# Antibody variants against CutA1

The target was CutA1, a divalent ion tolerance protein from Desulfovibrionaceae, and the binder was an antibody Fv.

Target sequence: MSVTLVYITAGDAQEAREIGAELVMRHLAACVNIFDKMESMYWWEGEIKTASEVVLIAKTSPELVGKLTEAVKNLHSYDCPCVVALESKEGNEEFFKWVHSHTS

Starting design: VH: EVQLVQSGAEVKKPGSSVKVSCKASGGSSRVRLLSWVRQAPGQGLEWMGVIRADSGNTNYAQKFQGRVTITADESTSTAYMELSSLRSEDTAVYYCARYALFSGALAYWGQGTLVTVSS VL: NFMLTQPHSVSESPGKTVTISCTRSSGSIGDRKVQWYQQRPGSAPTTVIYEDDQRPSGVPDRFSGSIDSSSNSASLTISGLKTEDEADYYCQSPLNAPLRLVFGGGTKLTVL

Here is the predicted structure of the unmutated complex.
């Protein structure tokens, strides 16, 4: 059994909290981590832009990534929000069981 | 680059409905995430609602809940806003506005559609 | 939910600096990002500031945005004021999830 980490960016901490709370309440994630004060750099319209954003990491079962992604898109203030799944190979099996028990 | 072109002005009677269209063109045009915003004569901007076209998910301002329906058809790159039970105070310019890809800003605005409600 | 309050009008002479305020009624102004839109007479709005202080391409650097937590407000500052800056200006912020928006009441800027 494995756990998927889903890397999500949000425009501000309130958005990250609202998205995170909704994912947990719907059992689409067992828990979320919120990292305030992130600086993004990216190409836009021929220039390098910067932005102040927030990182949200959700921990979920691999089979829920699709539903989690759709929920984030529908809650998000961005047209094209960053939602990227990272598969785990191995880890603490008791934690993995806990994640699956809260996403089933 | 992306342009939003709205349907033409309309004159409506009280109690009727209006359906305004908003077509995305240019670039890799799509509806995507799009809001409707209206402006009564001499008044400010008033948010009505939003649609995420790929899922059909909508959120409406409480003031318009029950009277507004926002839809989208990505096969024609067109969004629609229908407002029912029209009253004279619904006379306004109705704008569609598409969100930026990577921020919460309304980056692209249609030219506006004047809807006049008169008896 | 909260409201955004703007002065109804402001005026200033060409070449001078004007600041338009946008005061949040409840909660902290810093909790949500603020956008600013310019609307010239007879035209659709256009974005002049997004995410508190960012300028879209093509917006002159004499337009700037800022947040003041002590007054619980956002500000749009236009330096080197030009007659073409005469327009209505609106601040906007998201309310809560799911996605919902609020606009300020708008400020008419008159340039002399």
């Amino acid at each position: 059994m494995s756990v998927t980490l889903v890397y999500i960016t949000a425009g501000d901490a309130q958005e990250a909290r609202e998205i995170g709370a909704e994912l947990v309440m719907r059992h689409l994630a067992a828990c979320v981590n919120i990292f305030d004060k992130m600086e993004s750099m990216y190409w836009w319209e021929g220039e390098i832009k910067t932005a102040s954003e927030v990182v949200l990491i959700a921990k979920t079962s691999p089979e829920l990534v699709g539903k989690l992604t759709e929920a984030v898109k529908n809650l998000h203030s961005y047209d094209c929000p960053c939602v990227v799944a990272l598969e785990s190979k191995e880890g603490n099996e008791e934690f993995f069981k806990w994640v699956h028990s809260h996403t089933s | 680059e992306v342009q939003l072109v709205q349907s033409g002005a309309e004159v409506k009677k009280p109690g009727s409905s209006v359906k305004v269209s908003c077509k995305a063109s240019g670039g890799s045009s799509r509806v995507r995430l799009l809001s409707w915003v209206r402006q009564a004569p001499g008044q400010g901007l008033e948010w009505m609602g939003v649609i995420r076209a790929d899922s059909g998910n909508t959120n409406y301002a409480q003031k318009f809940q029950g009277r507004v329906t926002i839809t989208a058809d990505e096969s024609t790159s067109t969004a629609y806003m229908e407002l029912s039970s029209l009253r004279s105070e619904d006379t306004a310019v109705y704008y569609c506005a598409r969100y930026a890809l990577f921020s919460g800003a309304l980056a692209y605005w249609g030219q506006g559609t004047l809807v006049t409600v008169s008896s | 939910n909260f409201m955004l309050t703007q002065p109804h009008s402001v005026s200033e002479s060409p070449g001078k600096t004007v600041t338009i305020s946008c005061t949040r009624s409840s909660g902290s102004i810093g909790d949500r990002k603020v956008q600013w839109y310019q609307q010239r007479p007879g035209s659709a709005p256009t974005t002049v500031i997004y995410e508190d202080d960012q300028r879209p391409s093509g917006v002159p650097d004499r337009f700037s945005g800022s947040i003041d937590s002590s007054s619980n407000s956002a500000s749009l500052t236009i330096s080197g004021l030009k007659t073409e800056d005469e327009a209505d200006y609106y601040c906007q912020s998201p309310l809560n999830a799911p996605l919902r928006l609020v606009f300020g009441g708008g400020t008419k800027l008159t340039v002399l």

Every structure and binding outcome here came from prediction, and none was measured. Binder residues are labelled heavy or light, and numbering is sequential along each chain.

The site included the target's H76–P81 loop and the preceding helix bearing E70, K73 and N74. The heavy chain met this stretch and the strand residue W44, while the light chain reached an acidic patch around target D12 and E18. Each round was compared with the reference, the best design up to that point.

## Round 1: heavy R52S and light E51D/R55W/N96P

Heavy R52S with light E51D/R55W/N96P ranked far lower than the starting design. In CDR-H2, heavy R52 had hydrogen-bonded to the backbone of target K73, Y78 and D79, whereas the light residues had only grazed the target. The variant could not be placed reliably. Serine's short reach was the likeliest cause, although that change was not isolated.

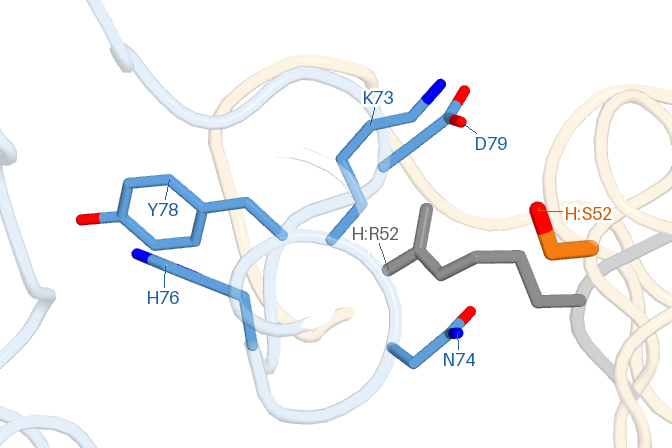
Heavy R52S near target K73, N74, H76, Y78 and D79, with the old side chain gray, the new one orange and target residues blue. The close-ups each come from a single predicted structure, whose polar contacts are dashed; the discussion ignores those that don't recur across predictions.

## Round 2: heavy N57Y

Heavy N57Y left predicted binding essentially unchanged and was not adopted. Both asparagine and tyrosine lay against target N74, suggesting that this CDR-H2 position had room for a ring. Light L99 also gained contact with target H76, without evident benefit.

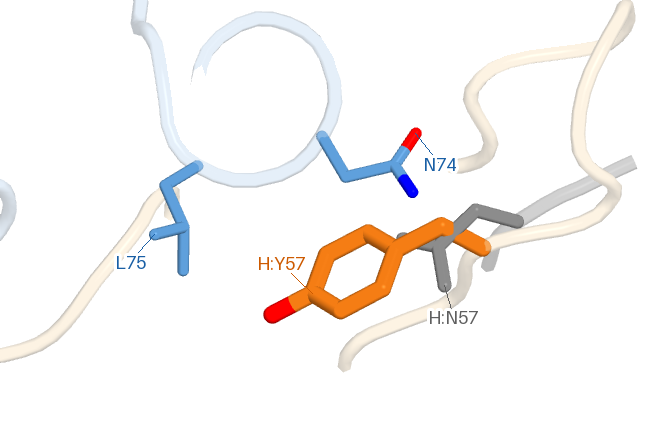
Heavy N57Y beside target N74 and L75.

## Round 3: heavy L101N and light K33L

Heavy L101N with light K33L was predicted to diminish binding sharply. Heavy L101 in CDR-H3 had rested against target W44, D79 and C80, sharing a backbone hydrogen bond with C80. Light K33 in CDR-L1 had contacted target G11 and D12 and bonded to the S52 backbone. No dependable complex emerged, and losing either the hydrophobic surface or the lysine's amino group could have been responsible.

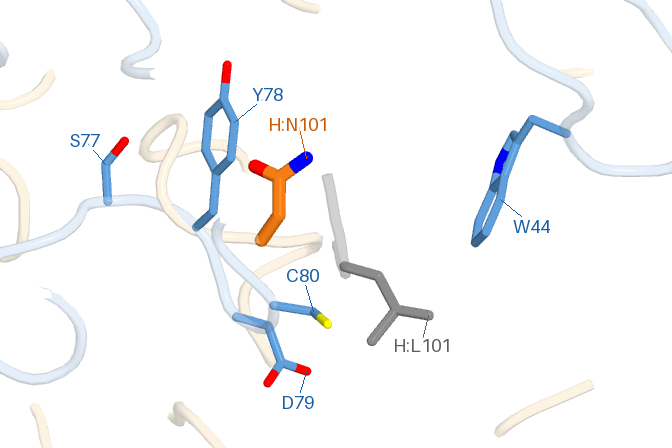
Heavy L101N, overlaid on the reference pose, with target W44, S77, Y78, D79 and C80.

## Round 4: light D31G/K33E

Predicted binding was greatly reduced by light D31G/K33E. Light D31 had only skimmed target D12 and Q14, but light K33E reversed a charge directly beside the acidic D12. Glutamate also could not donate lysine's hydrogen bond to target S52. Either effect might explain why no convincing pose formed, though glycine's flexibility could have contributed.

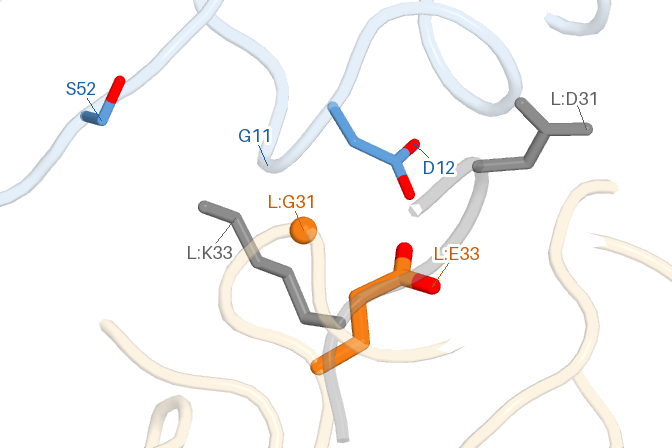
Light D31G/K33E with target G11, D12 and S52.

## Round 5: heavy S103K

Heavy S103K was predicted to be harmless but was not kept. Serine had made little contact with target S77 and Y78, while the longer lysine reached target Y42 and hydrogen-bonded to it. The backbone bond between heavy A100 and target D79 disappeared, perhaps cancelling the gain.

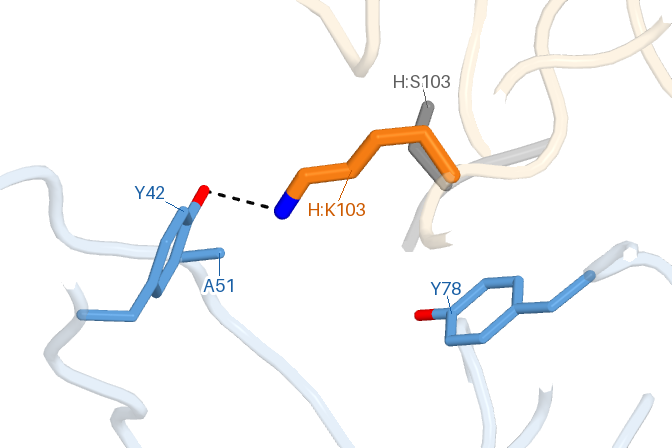
Heavy S103K with target Y42, A51 and Y78.

## Round 6: heavy S55T

Heavy S55T ranked higher and became the reference. Threonine preserved serine's hydrogen bond to target N74 and added close contact with E70 and N74. Its extra methyl group probably filled space against the helix while the hydroxyl kept its partner.

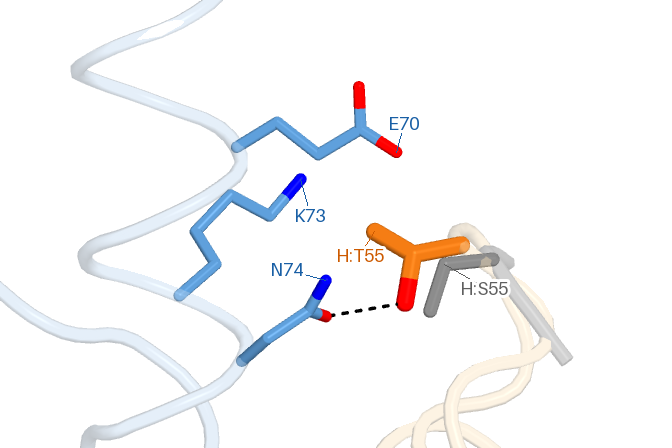
Heavy S55T beside target E70, K73 and N74.

## Round 7: light S57N/A97N

Light S57N/A97N was predicted to be harmful. In CDR-L2, light N57 replaced simple contact with target E45 by a hydrogen bond to its backbone. In CDR-L3, light N97 lost the bond that alanine's backbone had made to target E18. Light K33 lost its bond to target D12 and light L99 left target S77, although light P98 gained contact with target E15. The larger residue at light 97 may have displaced these loops, but it was not tested alone.

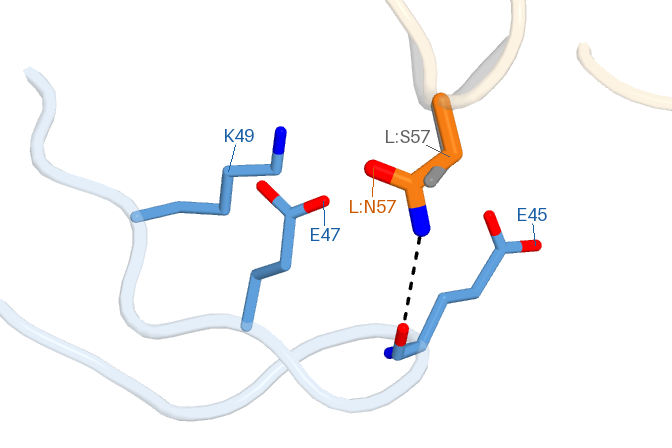
Light S57N with target E45, E47 and K49.

## Round 8: heavy R52N

Heavy R52N alone greatly reduced predicted binding. In the reference, arginine had hydrogen-bonded to the backbone of target K73, H76, Y78 and D79; with asparagine, the binder's placement became uncertain. A short, neutral amide presumably could not span the carbonyls served by arginine's broad, charged tip. This supported the interpretation of round 1.

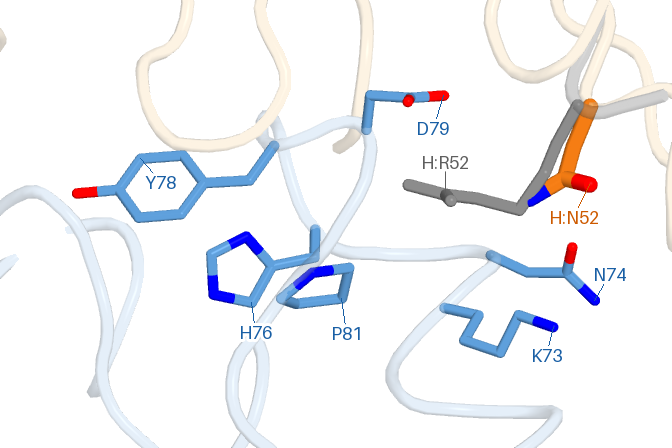
Heavy R52N among target K73, N74, H76, Y78, D79 and P81.

## Round 9: heavy F102G/G104Y

Heavy F102G/G104Y ranked far below the reference. Heavy F102 had pressed against target Y42, W44 and C80, and heavy G104 had sat just within reach of target S77 and Y78. The variant gave no trustworthy pose. Removing one ring may have left a gap, while adding another may have crowded CDR-H3.

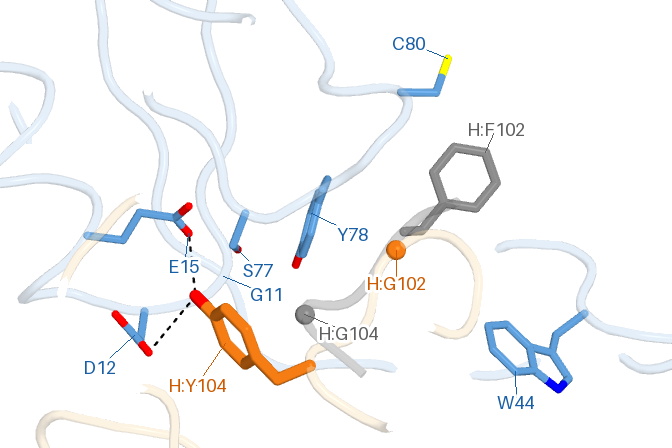
Heavy F102G/G104Y with target G11, D12, E15, W44, S77, Y78 and C80.

## Round 10: light R32N/A97G

Light R32N/A97G was predicted to be very harmful. Light R32 had formed salt bridges with target D12 and E18, which neutral asparagine could not reproduce. Glycine could in principle retain the backbone bond from light 97 to target E18, so charge loss seemed the likelier cause, though there was no reliable complex to inspect.

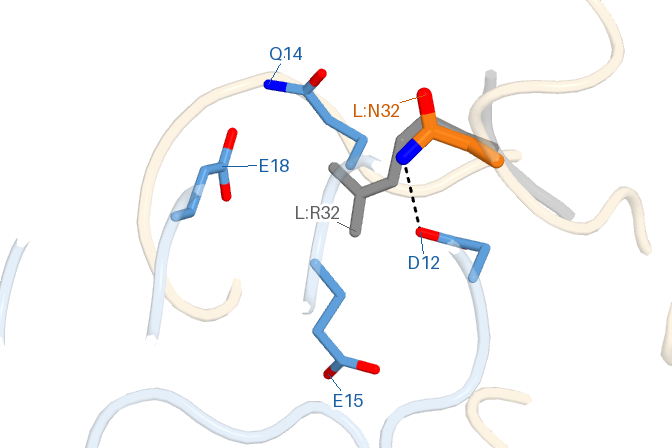
Light R32N with target D12, Q14, E15 and E18.

## Round 11: heavy R32G/N57Y/Y99R and light P98G

Heavy R32G/N57Y/Y99R with light P98G was predicted to boost binding, and all were carried forward. Heavy R99 hydrogen-bonded to the backbone of target S77, which tyrosine had hardly reached. Heavy G32 gave up arginine's salt bridge to target D79, but heavy R30 took over that role.

Heavy Y57 stayed against target N74, light G98 brushed target L75 where proline had made no consistent contact, and light L99 lost contact with target S77. The new arginine plausibly helped, but the gain belonged to the combination.

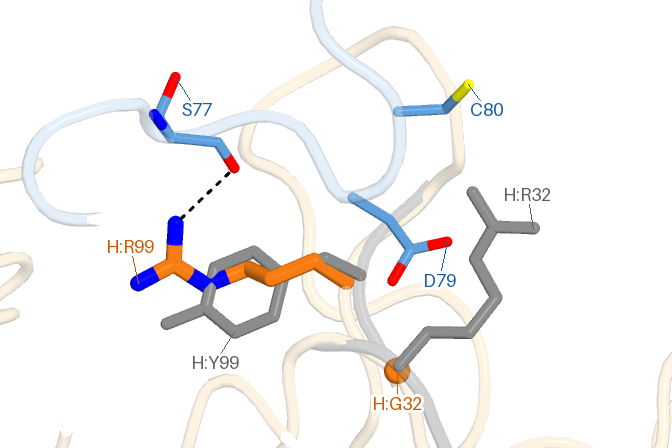
Heavy R32G/Y99R with target S77, D79 and C80.

## Round 12: heavy F102L

Heavy F102L ranked about level with the new reference, so phenylalanine stayed. Leucine contacted target Y42 instead of W44 and C80, suggesting that this aromatic patch could accommodate different hydrophobic shapes.

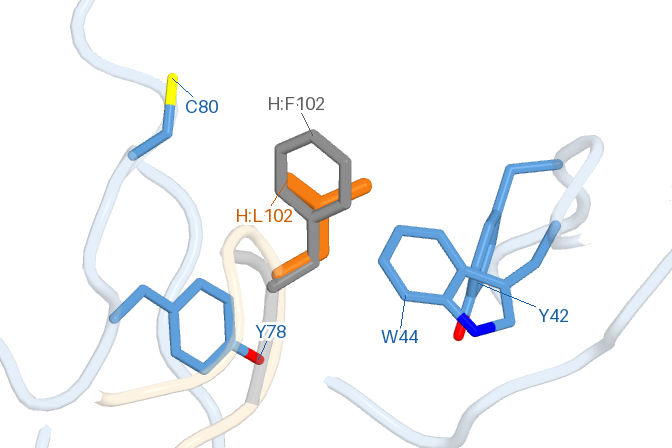
Heavy F102L with target Y42, W44, Y78 and C80.

## Round 13: heavy D54S/F102G

Heavy D54S/F102G reduced predicted binding. Serine lost aspartate's salt bridge to target K73, while glycine abandoned target W44 and C80 and only grazed Y78. Either loss could have mattered. The drop was milder than in round 9, hinting that heavy G104Y had added harm there, although the references differed.

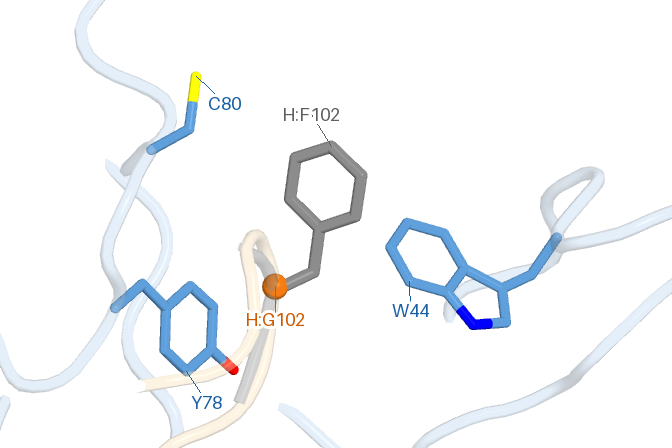
Heavy F102G with target W44, Y78 and C80.

## Round 14: heavy Y57T/R98Y

Heavy Y57T/R98Y ranked lower. Threonine maintained contact with target N74 and added a hydrogen bond. At heavy 98, tyrosine replaced a salt bridge to target D79 with a neutral hydrogen bond and close contact. Losing the positive charge probably outweighed these additions, though the changes were not separated.

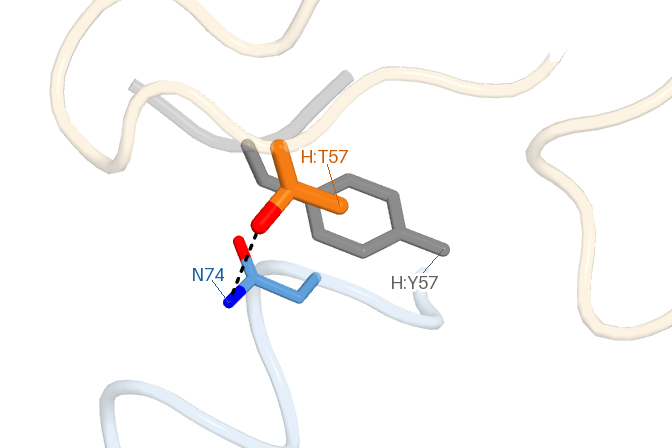
Heavy Y57T beside target N74.

## Round 15: light S57W

Predicted binding was about the same with light S57W, which was set aside. Tryptophan leaned on target E45, where serine had made only marginal contact. A large ring apparently gained little from this charged loop residue.

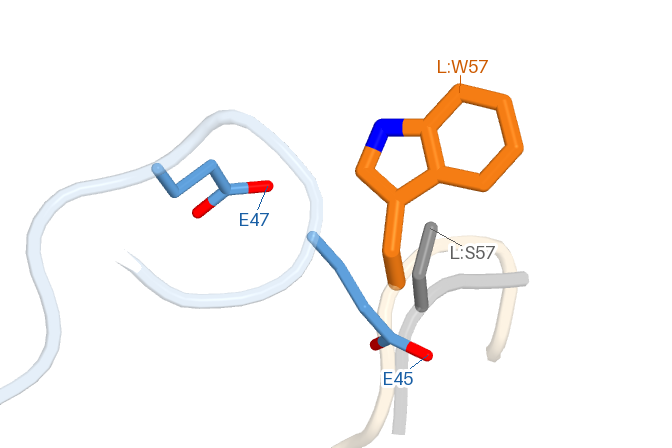
Light S57W with target E45 and E47.

## Round 16: heavy R99K

Heavy R99K was predicted to be harmless, and the reference stood. Lysine kept arginine's hydrogen bond to the backbone of target S77, suggesting that either long, positively charged donor suited the position.

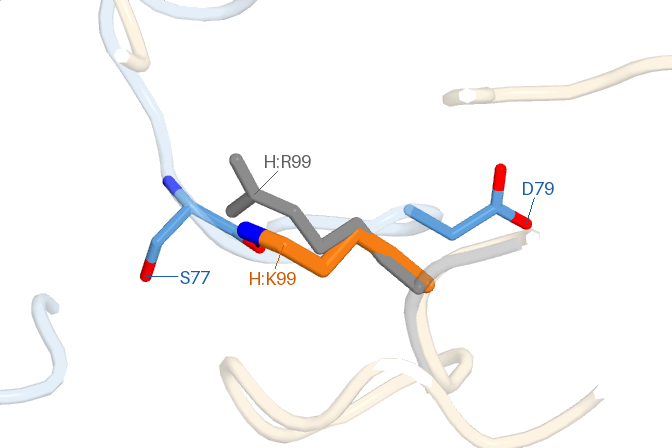
Heavy R99K with target S77 and D79.

## Round 17: heavy L101E

Heavy L101E left predicted binding roughly unchanged and was not retained. Leucine had lain against target D79 and C80; glutamate contacted W44 and C80 and brought a like charge near D79. The backbone hydrogen bond with target C80 persisted, which may explain the tolerance for so different a side chain.

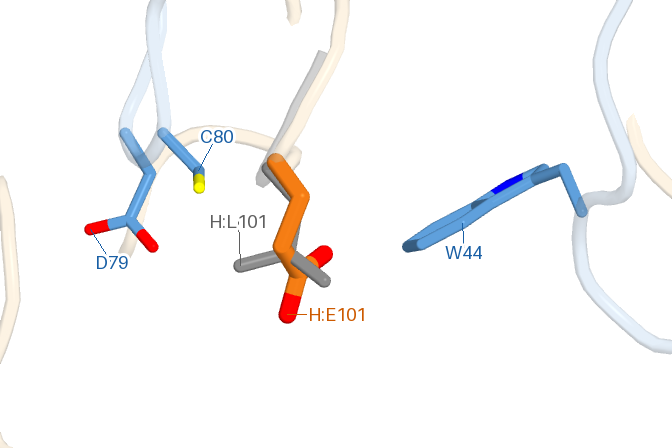
Heavy L101E with target W44, D79 and C80.

## Round 18: heavy L101P and light L99N

Heavy L101P with light L99N improved predicted binding and became the reference. Proline exchanged leucine's contacts for one with target W44 but kept the backbone bond to C80, presumably through its carbonyl. Light N99 hydrogen-bonded to the backbone of target N74 and H76, where leucine had rested against L75 and H76.

Heavy R99 also gained contact with target Y78 and light R32 bridged to target E18, while heavy R52 lost its bond to target H76. Loop stiffening, the new polar contacts or both could have accounted for the gain.

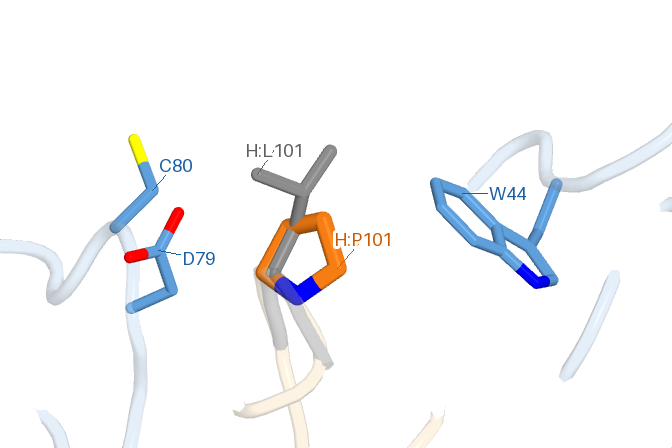
Heavy L101P with target W44, D79 and C80.

## The best design

The round 18 design ranked far higher than the start, carrying heavy R32G/S55T/N57Y/Y99R/L101P and light P98G/L99N.

Its sequence: VH: EVQLVQSGAEVKKPGSSVKVSCKASGGSSRVGLLSWVRQAPGQGLEWMGVIRADTGYTNYAQKFQGRVTITADESTSTAYMELSSLRSEDTAVYYCARRAPFSGALAYWGQGTLVTVSS VL: NFMLTQPHSVSESPGKTVTISCTRSSGSIGDRKVQWYQQRPGSAPTTVIYEDDQRPSGVPDRFSGSIDSSSNSASLTISGLKTEDEADYYCQSPLNAGNRLVFGGGTKLTVL

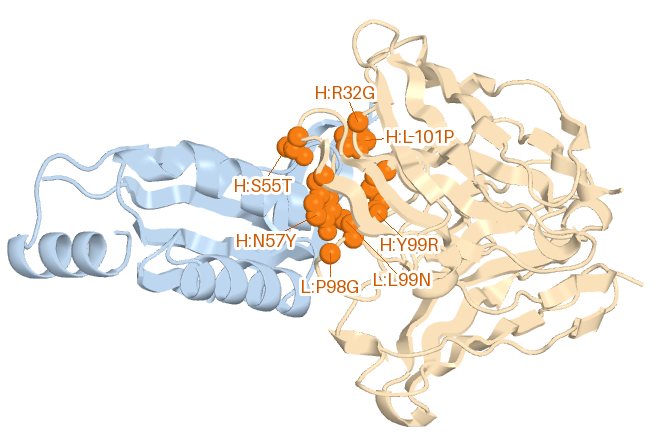
The whole final complex, with the target pale blue, the binder pale orange and side chains that differ from the start as orange spheres.

## What the predictions favored

The predictions favored hydrogen bonds to the target backbone from K73 to C80. Arginine at heavy 52 had the clearest support, joined by arginine or lysine at heavy 99, asparagine at light 99 and the main chain of heavy 100 and 101. They also favored complementary charges, on evidence from contacts and combined changes: heavy R30 and R98 at target D79, light R32 and K33 at the target's D12/E18 patch, and heavy D54 at target K73.

Threonine was preferred to serine at heavy 55, and phenylalanine or leucine at heavy 102 suited the patch around target Y42 and W44. Heavy 57, heavy 101 and light 57 accepted varied side chains.

The clearest thing to avoid was shortening heavy R52. Lower-ranking combinations also argued against removing positive charge at light 32, light 33 or heavy 98, stripping heavy 102 to glycine, and enlarging heavy G104 or light A97. Added contacts alone did not ensure better predicted binding.